Designing a minibinder for a DUF724 domain-containing protein

The edge of a beta strand offers backbone groups that need hydrogen-bond partners, while the nonpolar side chains beside it favor shelter from water. A binder has to serve both, and also accommodate the polar loops nearby. That is the problem posed by this site on DUF724 domain-containing protein 3-like, from Mercurialis annua. Every structure and binding outcome here is a computed prediction, and none has been measured.

Target sequence: MKFKAGDKVEVCCKQNGYVGSYYEATVVEPLDQDHSYSVRYKYSVEENTSLTEIVPADEVRPPPPPAPGMSPKISGFLRYKAVDAFDGVGWWVGQITRKKGSSQYDVYLTTIGLELTLQSSQLRPHLDWDHNESKWDSRVYR

Starting minibinder, 67 residues: MKFKIEKFINDDGDLQFTLYEVDDDGNKTELAEEVFELDEDEDIEEQIRRYQGKALTPFIDVIKRYQ

This is the structural model for those sequences.
């Protein structure tokens, strides 16, 4: 899949310590015949700073859609194999281990080994992008 | 190696988040803390949610040093 300037994307970082993280960004420009992209990140740890970076094309994916086949009557996030947890900058893959209230969940962030309690507003269903087929994996339920 | 965040109101009356390393025996070692003053005029659950998000970023940076 090819992206153009202005496209909203996510960077799926492959660096050690960042596996399982996803950072929202906008494409600044394609480079090297679409083998890489200059991207501008939506969120930064530093105030009033917009970070740009050149990333390999295989670390870039489109923004995830809403989870397919979601029923409004199914129990919240417990039904998903995995979720992403928002840390204010990026999303981290994890698993719901317990629902603790109407909108609270215990979450284990599997790639960094961290257990914490999060609100549903900090969560989204985890979806995998198949770079070879340019398709989302629709198998999201337990 | 496992990590855990706990939250509580500390002796100063402030909201504290503490990051622990947890060994296989369940022993906890404190790695970091973030402390926030609570505004009595604002909803406490909103403040807890907001401050938990603010604490998580530096805690993930600490965790990465142990990876």
């Amino acid at each position: 899949m090819k992206f153009k300037a202005g496209d909203k994307v996510e960077v799926c970082c492959k660096q050690n310590g960042y596996v399982g993280s996803y950072y929202e960004a906008t494409v600044v420009e394609p480079l090297d015949q679409d083998h890489s992209y200059s991207v501008r990140y939506k969120y930064s740890v530093e105030e009033n700073t917009s970070l740009t970076e050149i990333v390999p094309a295989d670390e870039v994916r489109p923004p995830p859609p809403p989870a397919p086949g979601m029923s409004p009557k199914i129990s919240g996030f417990l039904r998903y194999k995995a979720v992403d947890a928002f840390d204010g900058v990026g999303w981290w893959v994890g698993q719901i281990t317990r629902k603790k209230g109407s909108s609270q969940y215990d979450v284990y962030l599997t790639t960094i080994g961290l257990e914490l309690t999060l609100q549903s507003s900090q969560l989204r269903p985890h979806l995998d992008w198949d770079h070879n087929e340019s398709k989302w994996d629709s198998r999201v339920y337990r | 190696m496992k990590f855990k965040i706990e939250k509580f109101i500390n002796d100063d009356g402030d909201l504290q988040f503490t990051l622990y390393e947890v060994d296989d025996d369940g022993n906890k070692t404190e790695l970091a803390e973030e402390v926030f003053e609570l505004d009595e005029d604002e909803d406490i659950e909103e403040q807890i949610r907001r401050y938990q998000g603010k604490a998580l970023t530096p805690f993930i940076d600490v965790i990465k040093r142990y990876q």

At the start, the binder's first strand pairs with target G113 and E115 through the backbones of F3 and I5. Its helix runs across the neighboring surface, from Q52 near target T117 to K64 near target Y18. Each trial mutates the best design so far and is compared with it.

1. What happens with F3Y/Q52N? The design is predicted to bind worse. On the first strand, tyrosine keeps phenylalanine's backbone bonds and its contact with target L114. On the helix, the shorter asparagine gives up a hydrogen bond to the target's T117 backbone and forms one with target Q122. Either the added hydroxyl or that exchange could be responsible.

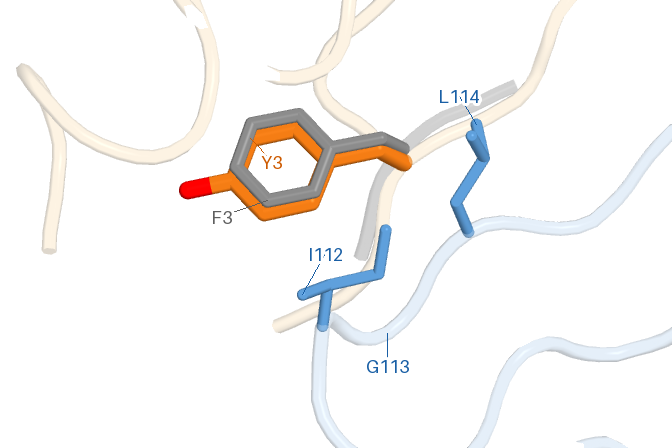
F3Y beside target I112, G113 and L114, with the old side chain in gray, the new one in orange and target residues in blue. These views use one predicted model apiece and draw its polar contacts as dashes; the description keeps to bonds found in a majority of the models.

2. How does F3Y/L56K fare? It brings a large predicted loss, and the binder has no reliable placement from which to read contacts. Helix residue L56 originally lies against target D87 and L116. Burying a charge beside that leucine may be costly, though F3Y could share the blame.

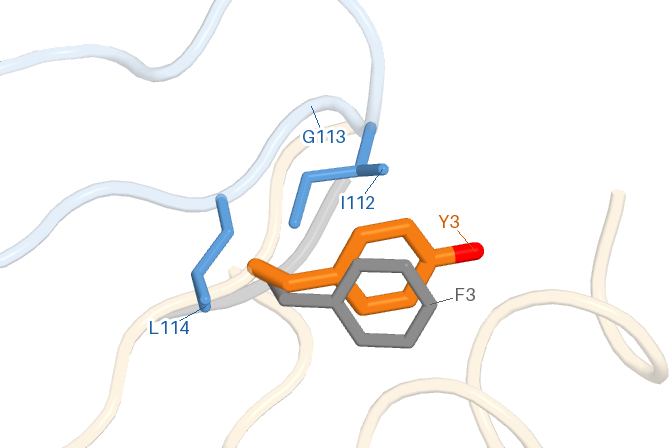
F3Y shown with target I112, G113 and L114.

3. What do the helix mutations R49F/K64F do? Predicted binding is about the same, so the starting design stays. R49 only grazes the target, whereas F49 rests against target F86, G88 and Q122. F64 keeps contact with target G17 and reaches I112, but loses lysine's contact and hydrogen bond with target Y18. The two effects may cancel, or both may be small.

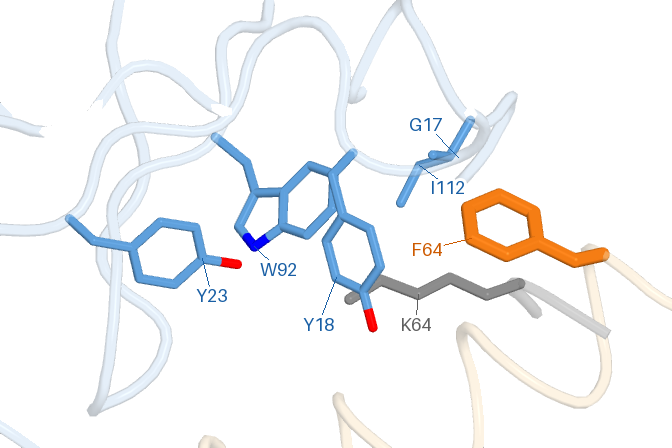
K64F among target G17, Y18, Y23, W92 and I112.

4. What comes of F3I/K4A on the first strand? The design is predicted to bind far worse, and its position on the target becomes uncertain. K4 has little contact to lose, while F3 pairs with the target strand and covers target L114. That makes the missing ring the likelier cause, although alanine may also weaken the binder's strand.

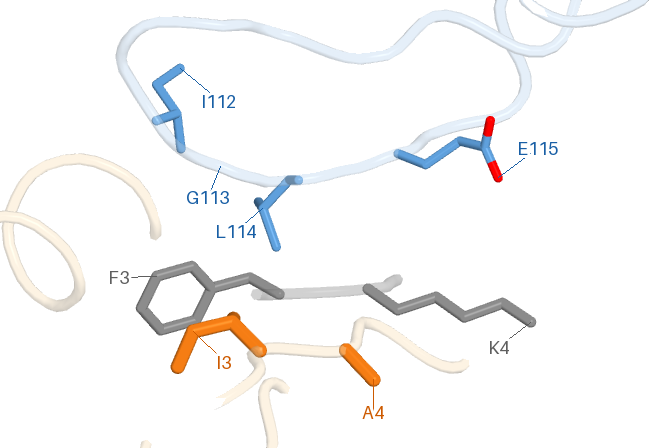
F3I and K4A alongside target I112, G113, L114 and E115.

5. What is the effect of K2F/R49L? It gives a predicted gain, and both mutations are carried forward. Two charged residues that scarcely meet the target give way to nonpolar ones: F2 lies along target E115, and L49 settles against target F86, D87, G88 and Q122. Binder K7 replaces Q52 in bonding to the target's T117 backbone, binder G53 gains a backbone bond with target D87, and binder I60 reaches target Y18, while binder L56 leaves target L116. The benefit may lie in this broader reseating, and neither mutation can be credited alone.

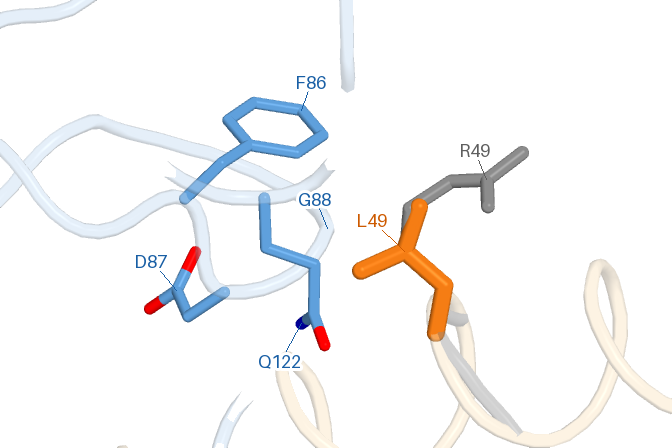
R49L near target F86, D87, G88 and Q122, with the old binder laid onto the new pose.

6. How does F3Q/Q67K compare? The result is a predicted loss. Q3 keeps the backbone bonds to the target strand but no longer covers target L114. At the binder's tail, position 67 loses only a faint contact with target I112. Backbone pairing therefore seems to be just part of what F3 provides.

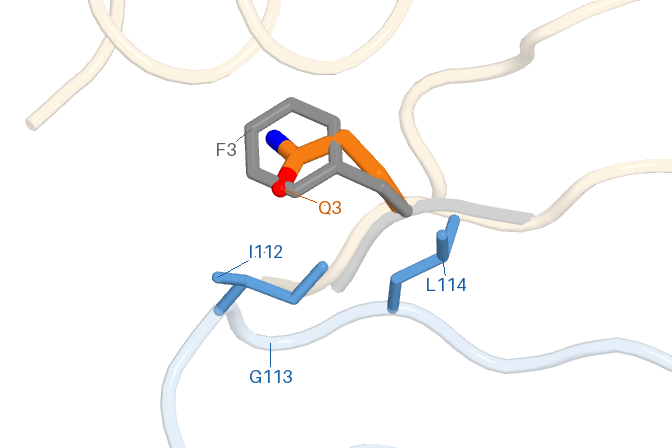
F3Q next to target I112, G113 and L114.

7. What does G53H do in the helix? This design is predicted to bind better and becomes the best design so far. Histidine retains glycine's backbone bond with target D87, adds a further hydrogen bond to it, and nestles against target V45, D87 and V89. Binder K64 also gains contact with target N16. A ring that can both cover valines and bond to an aspartate probably suits this mixed surface, and replacing glycine may steady the helix.

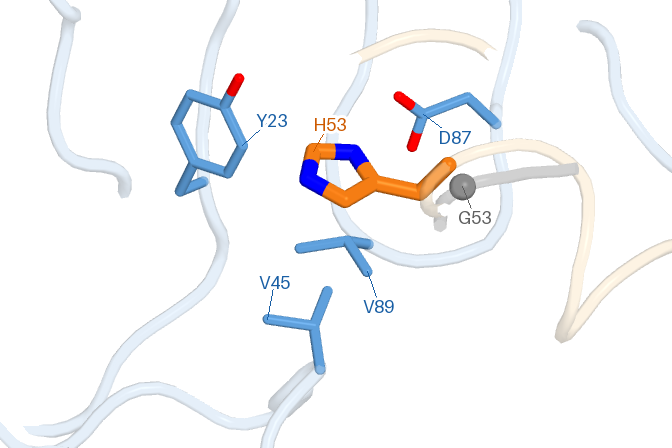
G53H with target Y23, V45, D87 and V89.

8. What follows from H53R/T57W? There is a large predicted loss. R53 moves to target F86 and G88, giving up histidine's bonds with target D87. One helical turn along, T57 hardly meets the target, but W57 takes over the surface of target V45, D87 and V89. The binder shifts, pulling its L49 off target F86 and G88 and breaking its K7 bond to target T117. Covering the same patch with a bigger ring appears not to compensate.

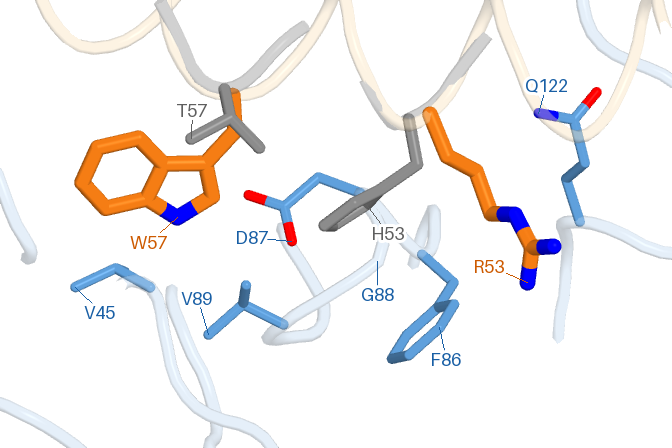
H53R and T57W near target V45, F86, D87, G88, V89 and Q122, with the old binder laid onto the new pose.

9. Where does I5L/L49R leave the design? It is predicted to bind worse. L5 keeps its backbone bond but moves from target L114 to L116. R49 still meets target F86 and G88, adding a bond to the G88 backbone and a contact with target Y43 while leaving Q122. However, binder K7 loses its bond to target T117, and binder E42 comes close to the like charge of target E47. These costs may outweigh the new bond.

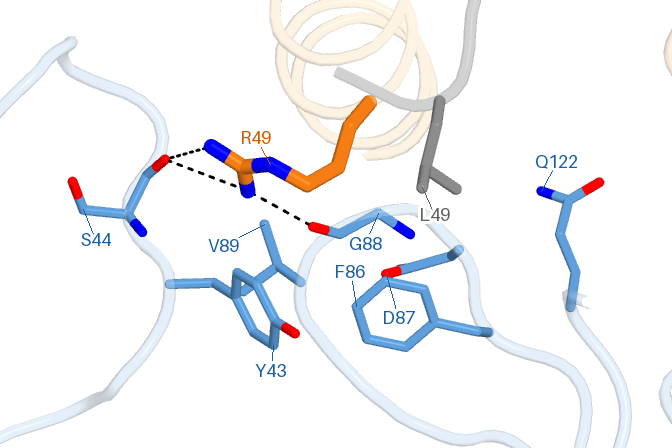
L49R among target Y43, S44, F86, D87, G88, V89 and Q122.

10. What about E45V/K64R, both on the helix? A large predicted loss follows, although the local changes are modest. Position 45 loses a glancing contact with target Q119, and R64 keeps lysine's bond to the target's N16 backbone while leaning toward target Y18. Elsewhere, binder L49 leaves target F86 and G88, and binder H53 loses a hydrogen bond to target D87. Those losses may matter more, but which mutation causes them is unclear.

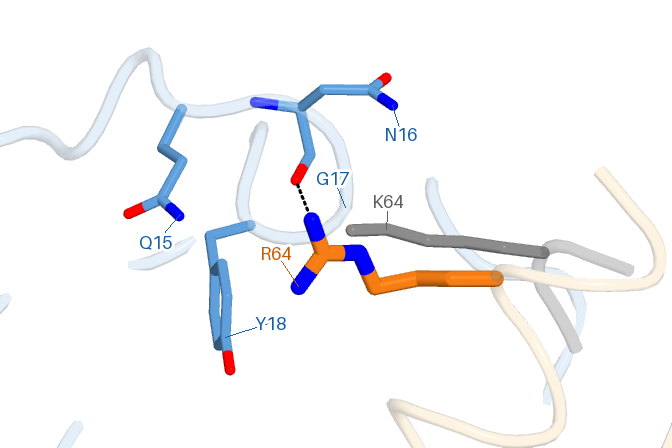
K64R beside target Q15, N16, G17 and Y18.

11. How does the first strand take K4N/I5H? The design is predicted to bind far worse. N4 adds a hydrogen bond to the target's E115 backbone, and H5 keeps the strand pairing while touching target L114 and L116. The contacts do not explain the result, though burying a polar ring between leucines could carry a cost.

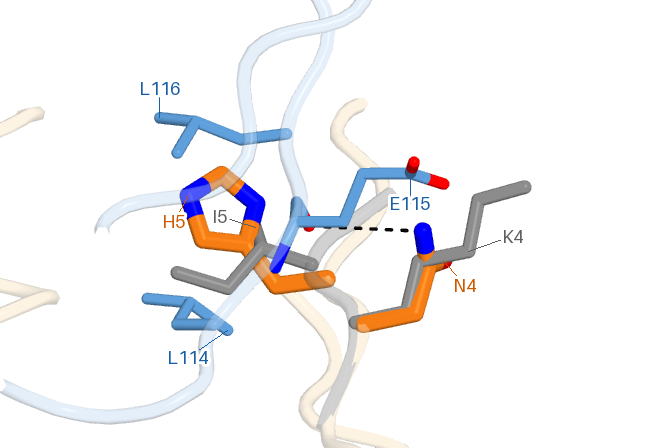
K4N and I5H along target L114, E115 and L116.

12. What does I60Y bring? It brings a predicted loss. Helix residue I60 sits against target G17, Y18 and W92. Tyrosine leaves G17 and Y18, reaches target I112 and hydrogen bonds with target D87 and W92. Meanwhile binder L49 loses target F86 and G88, and binder K7 loses target T117. The larger side chain seems to gain its local bonds by unseating other parts of the interface.

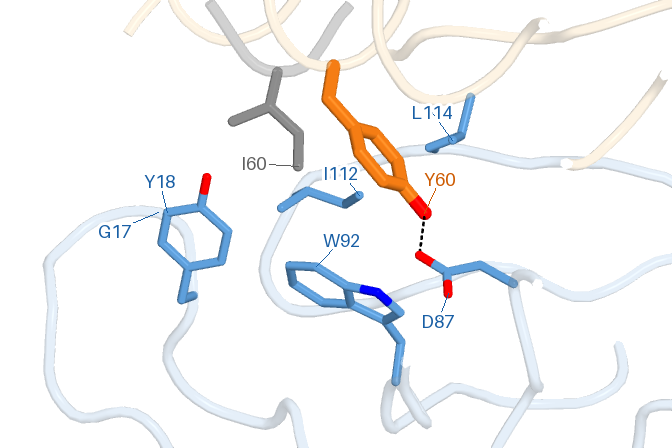
I60Y surrounded by target G17, Y18, D87, W92, I112 and L114.

13. Does I5M change anything? Predicted binding is essentially unchanged, and the mutation is set aside. Methionine keeps the backbone bond with target E115 and rests on target L116 instead of L114. Trading one leucine for the other appears to be an even exchange for this flexible, nonpolar side chain.

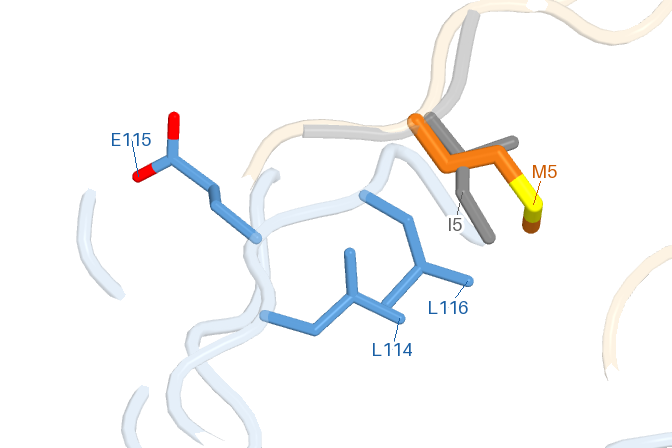
I5M against target L114, E115 and L116.

14. And F2Y? It makes no clear difference to predicted binding, so F2 stays. Both rings lie along target E115 from the start of the binder's first strand. The hydroxyl finds no bonding partner on the target and probably remains in water.

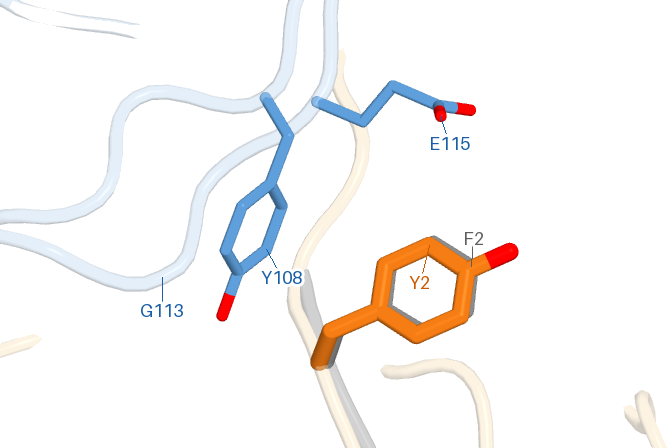
F2Y near target Y108, G113 and E115.

15. How does I63F turn out? The outcome is a large predicted loss. From the end of the helix, I63 touches target L114, whereas phenylalanine lies on target I112 and G113. Binder I5 also loses target L114, binder L56 loses target D87, and binder K4 approaches the like charge of target K100. The ring is probably too bulky to preserve the fit around L114.

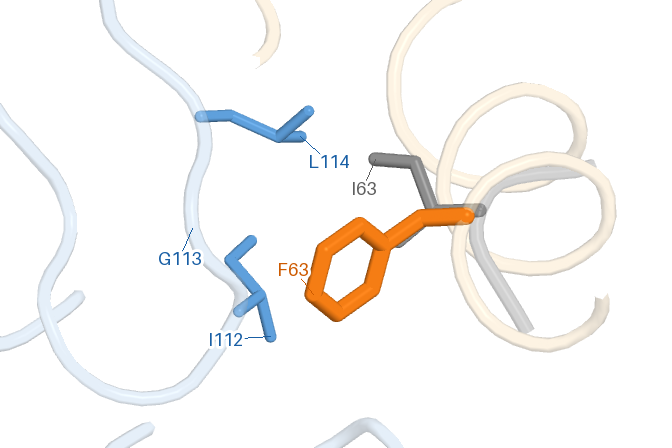
I63F beside target I112, G113 and L114.

16. What results from Q52H/I60F? This pair is predicted to bind far worse. Position 52 only brushes the target with either residue. F60 leaves target G17 and Y18 for D87, I112 and L114, while keeping W92. The binder shifts, and its L49 and K7 lose the same contacts as with I60Y. That repetition suggests an aromatic ring is too large at position 60, though Q52H may add to the loss.

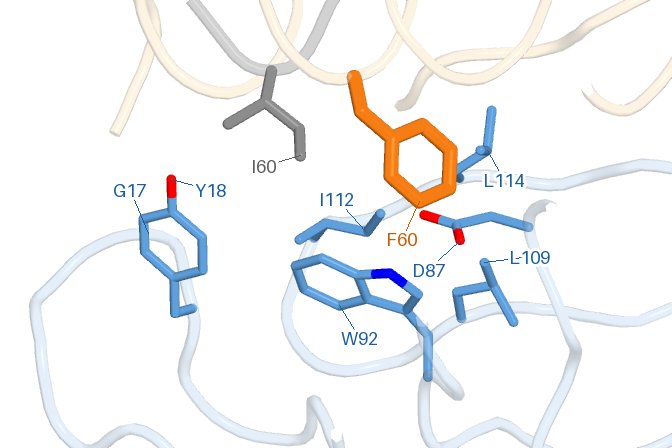
I60F among target G17, Y18, D87, W92, L109, I112 and L114.

17. What does F3K/L19H do? It produces a large predicted loss. K3 loses the contact with target L114 and the backbone bond to target G113. On the binder's second strand, H19 loses leucine's light touch on target L114. The binder moves, and although its K4 gains a salt bridge with target D106, its K7 and H53 lose hydrogen bonds. Putting polar residues around L114 probably loosens the interface, and H19 might also disturb the binder's fold.

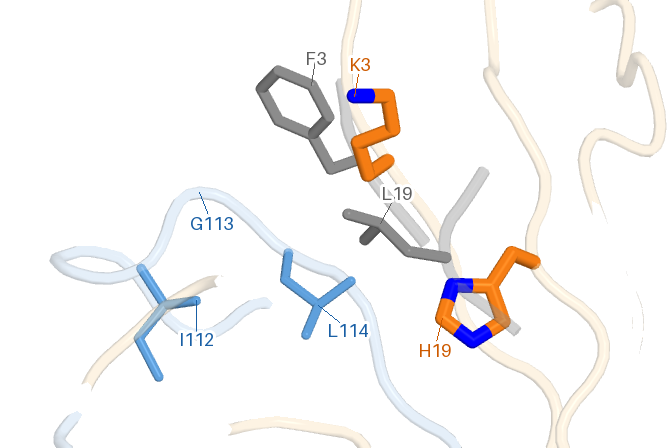
F3K with target I112, G113 and L114.

18. What happens with I5M/K64L? The design is predicted to bind better, and both mutations are kept. M5 again moves from target L114 to L116. L64 gives up lysine's bond to the target's N16 backbone but stays against target N16 and G17, and binder I60 gains contact with target I112. Since I5M alone is neutral, the gain probably comes from K64L, by itself or in combination. Leucine may cover this loop without the cost of drawing a charge out of water.

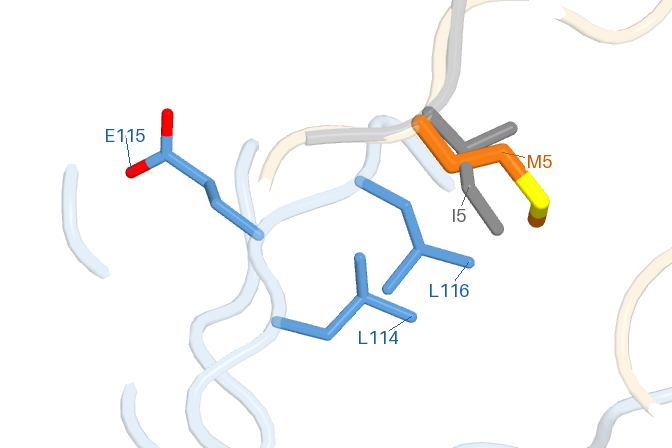
I5M shown with target L114, E115 and L116.

The best design overall carries K2F/I5M/R49L/G53H/K64L. It is predicted to bind far better than the start, with a confidently modelled interface.

Final sequence: MFFKMEKFINDDGDLQFTLYEVDDDGNKTELAEEVFELDEDEDIEEQILRYQHKALTPFIDVILRYQ

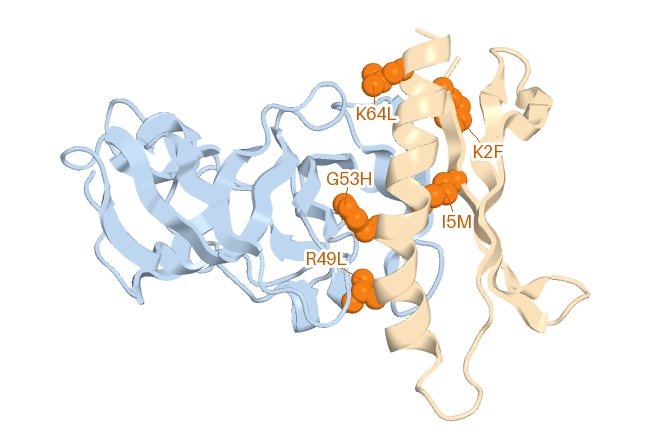
The whole final complex, with the target in pale blue, the binder in pale orange and side chains that differ from the start as orange spheres.

What, then, does this target want from a binder? The predictions favor a strand paired with target G113 and E115, extended by a bond from binder K7 to the T117 backbone, with nonpolar cover over target L114 and L116. On that strand they favor phenylalanine at position 3, isoleucine or methionine at 5, and either phenylalanine or tyrosine at 2.

Along the binder's helix, they favor leucine at 49 against target F86 and G88, and histidine at 53 to bond with target D87 between V45 and V89. Medium-sized aliphatic residues complete the face: L56 and I60 by target W92, I63 on target L114, and L64 against target N16 and G17. Several of these preferences rest on paired mutations and are less certain for it.

The predictions discourage aromatic rings at binder positions 60 and 63, polar or charged residues facing the target's leucines, and new hydrogen bonds that come at the expense of the contacts made by binder K7, L49 and H53.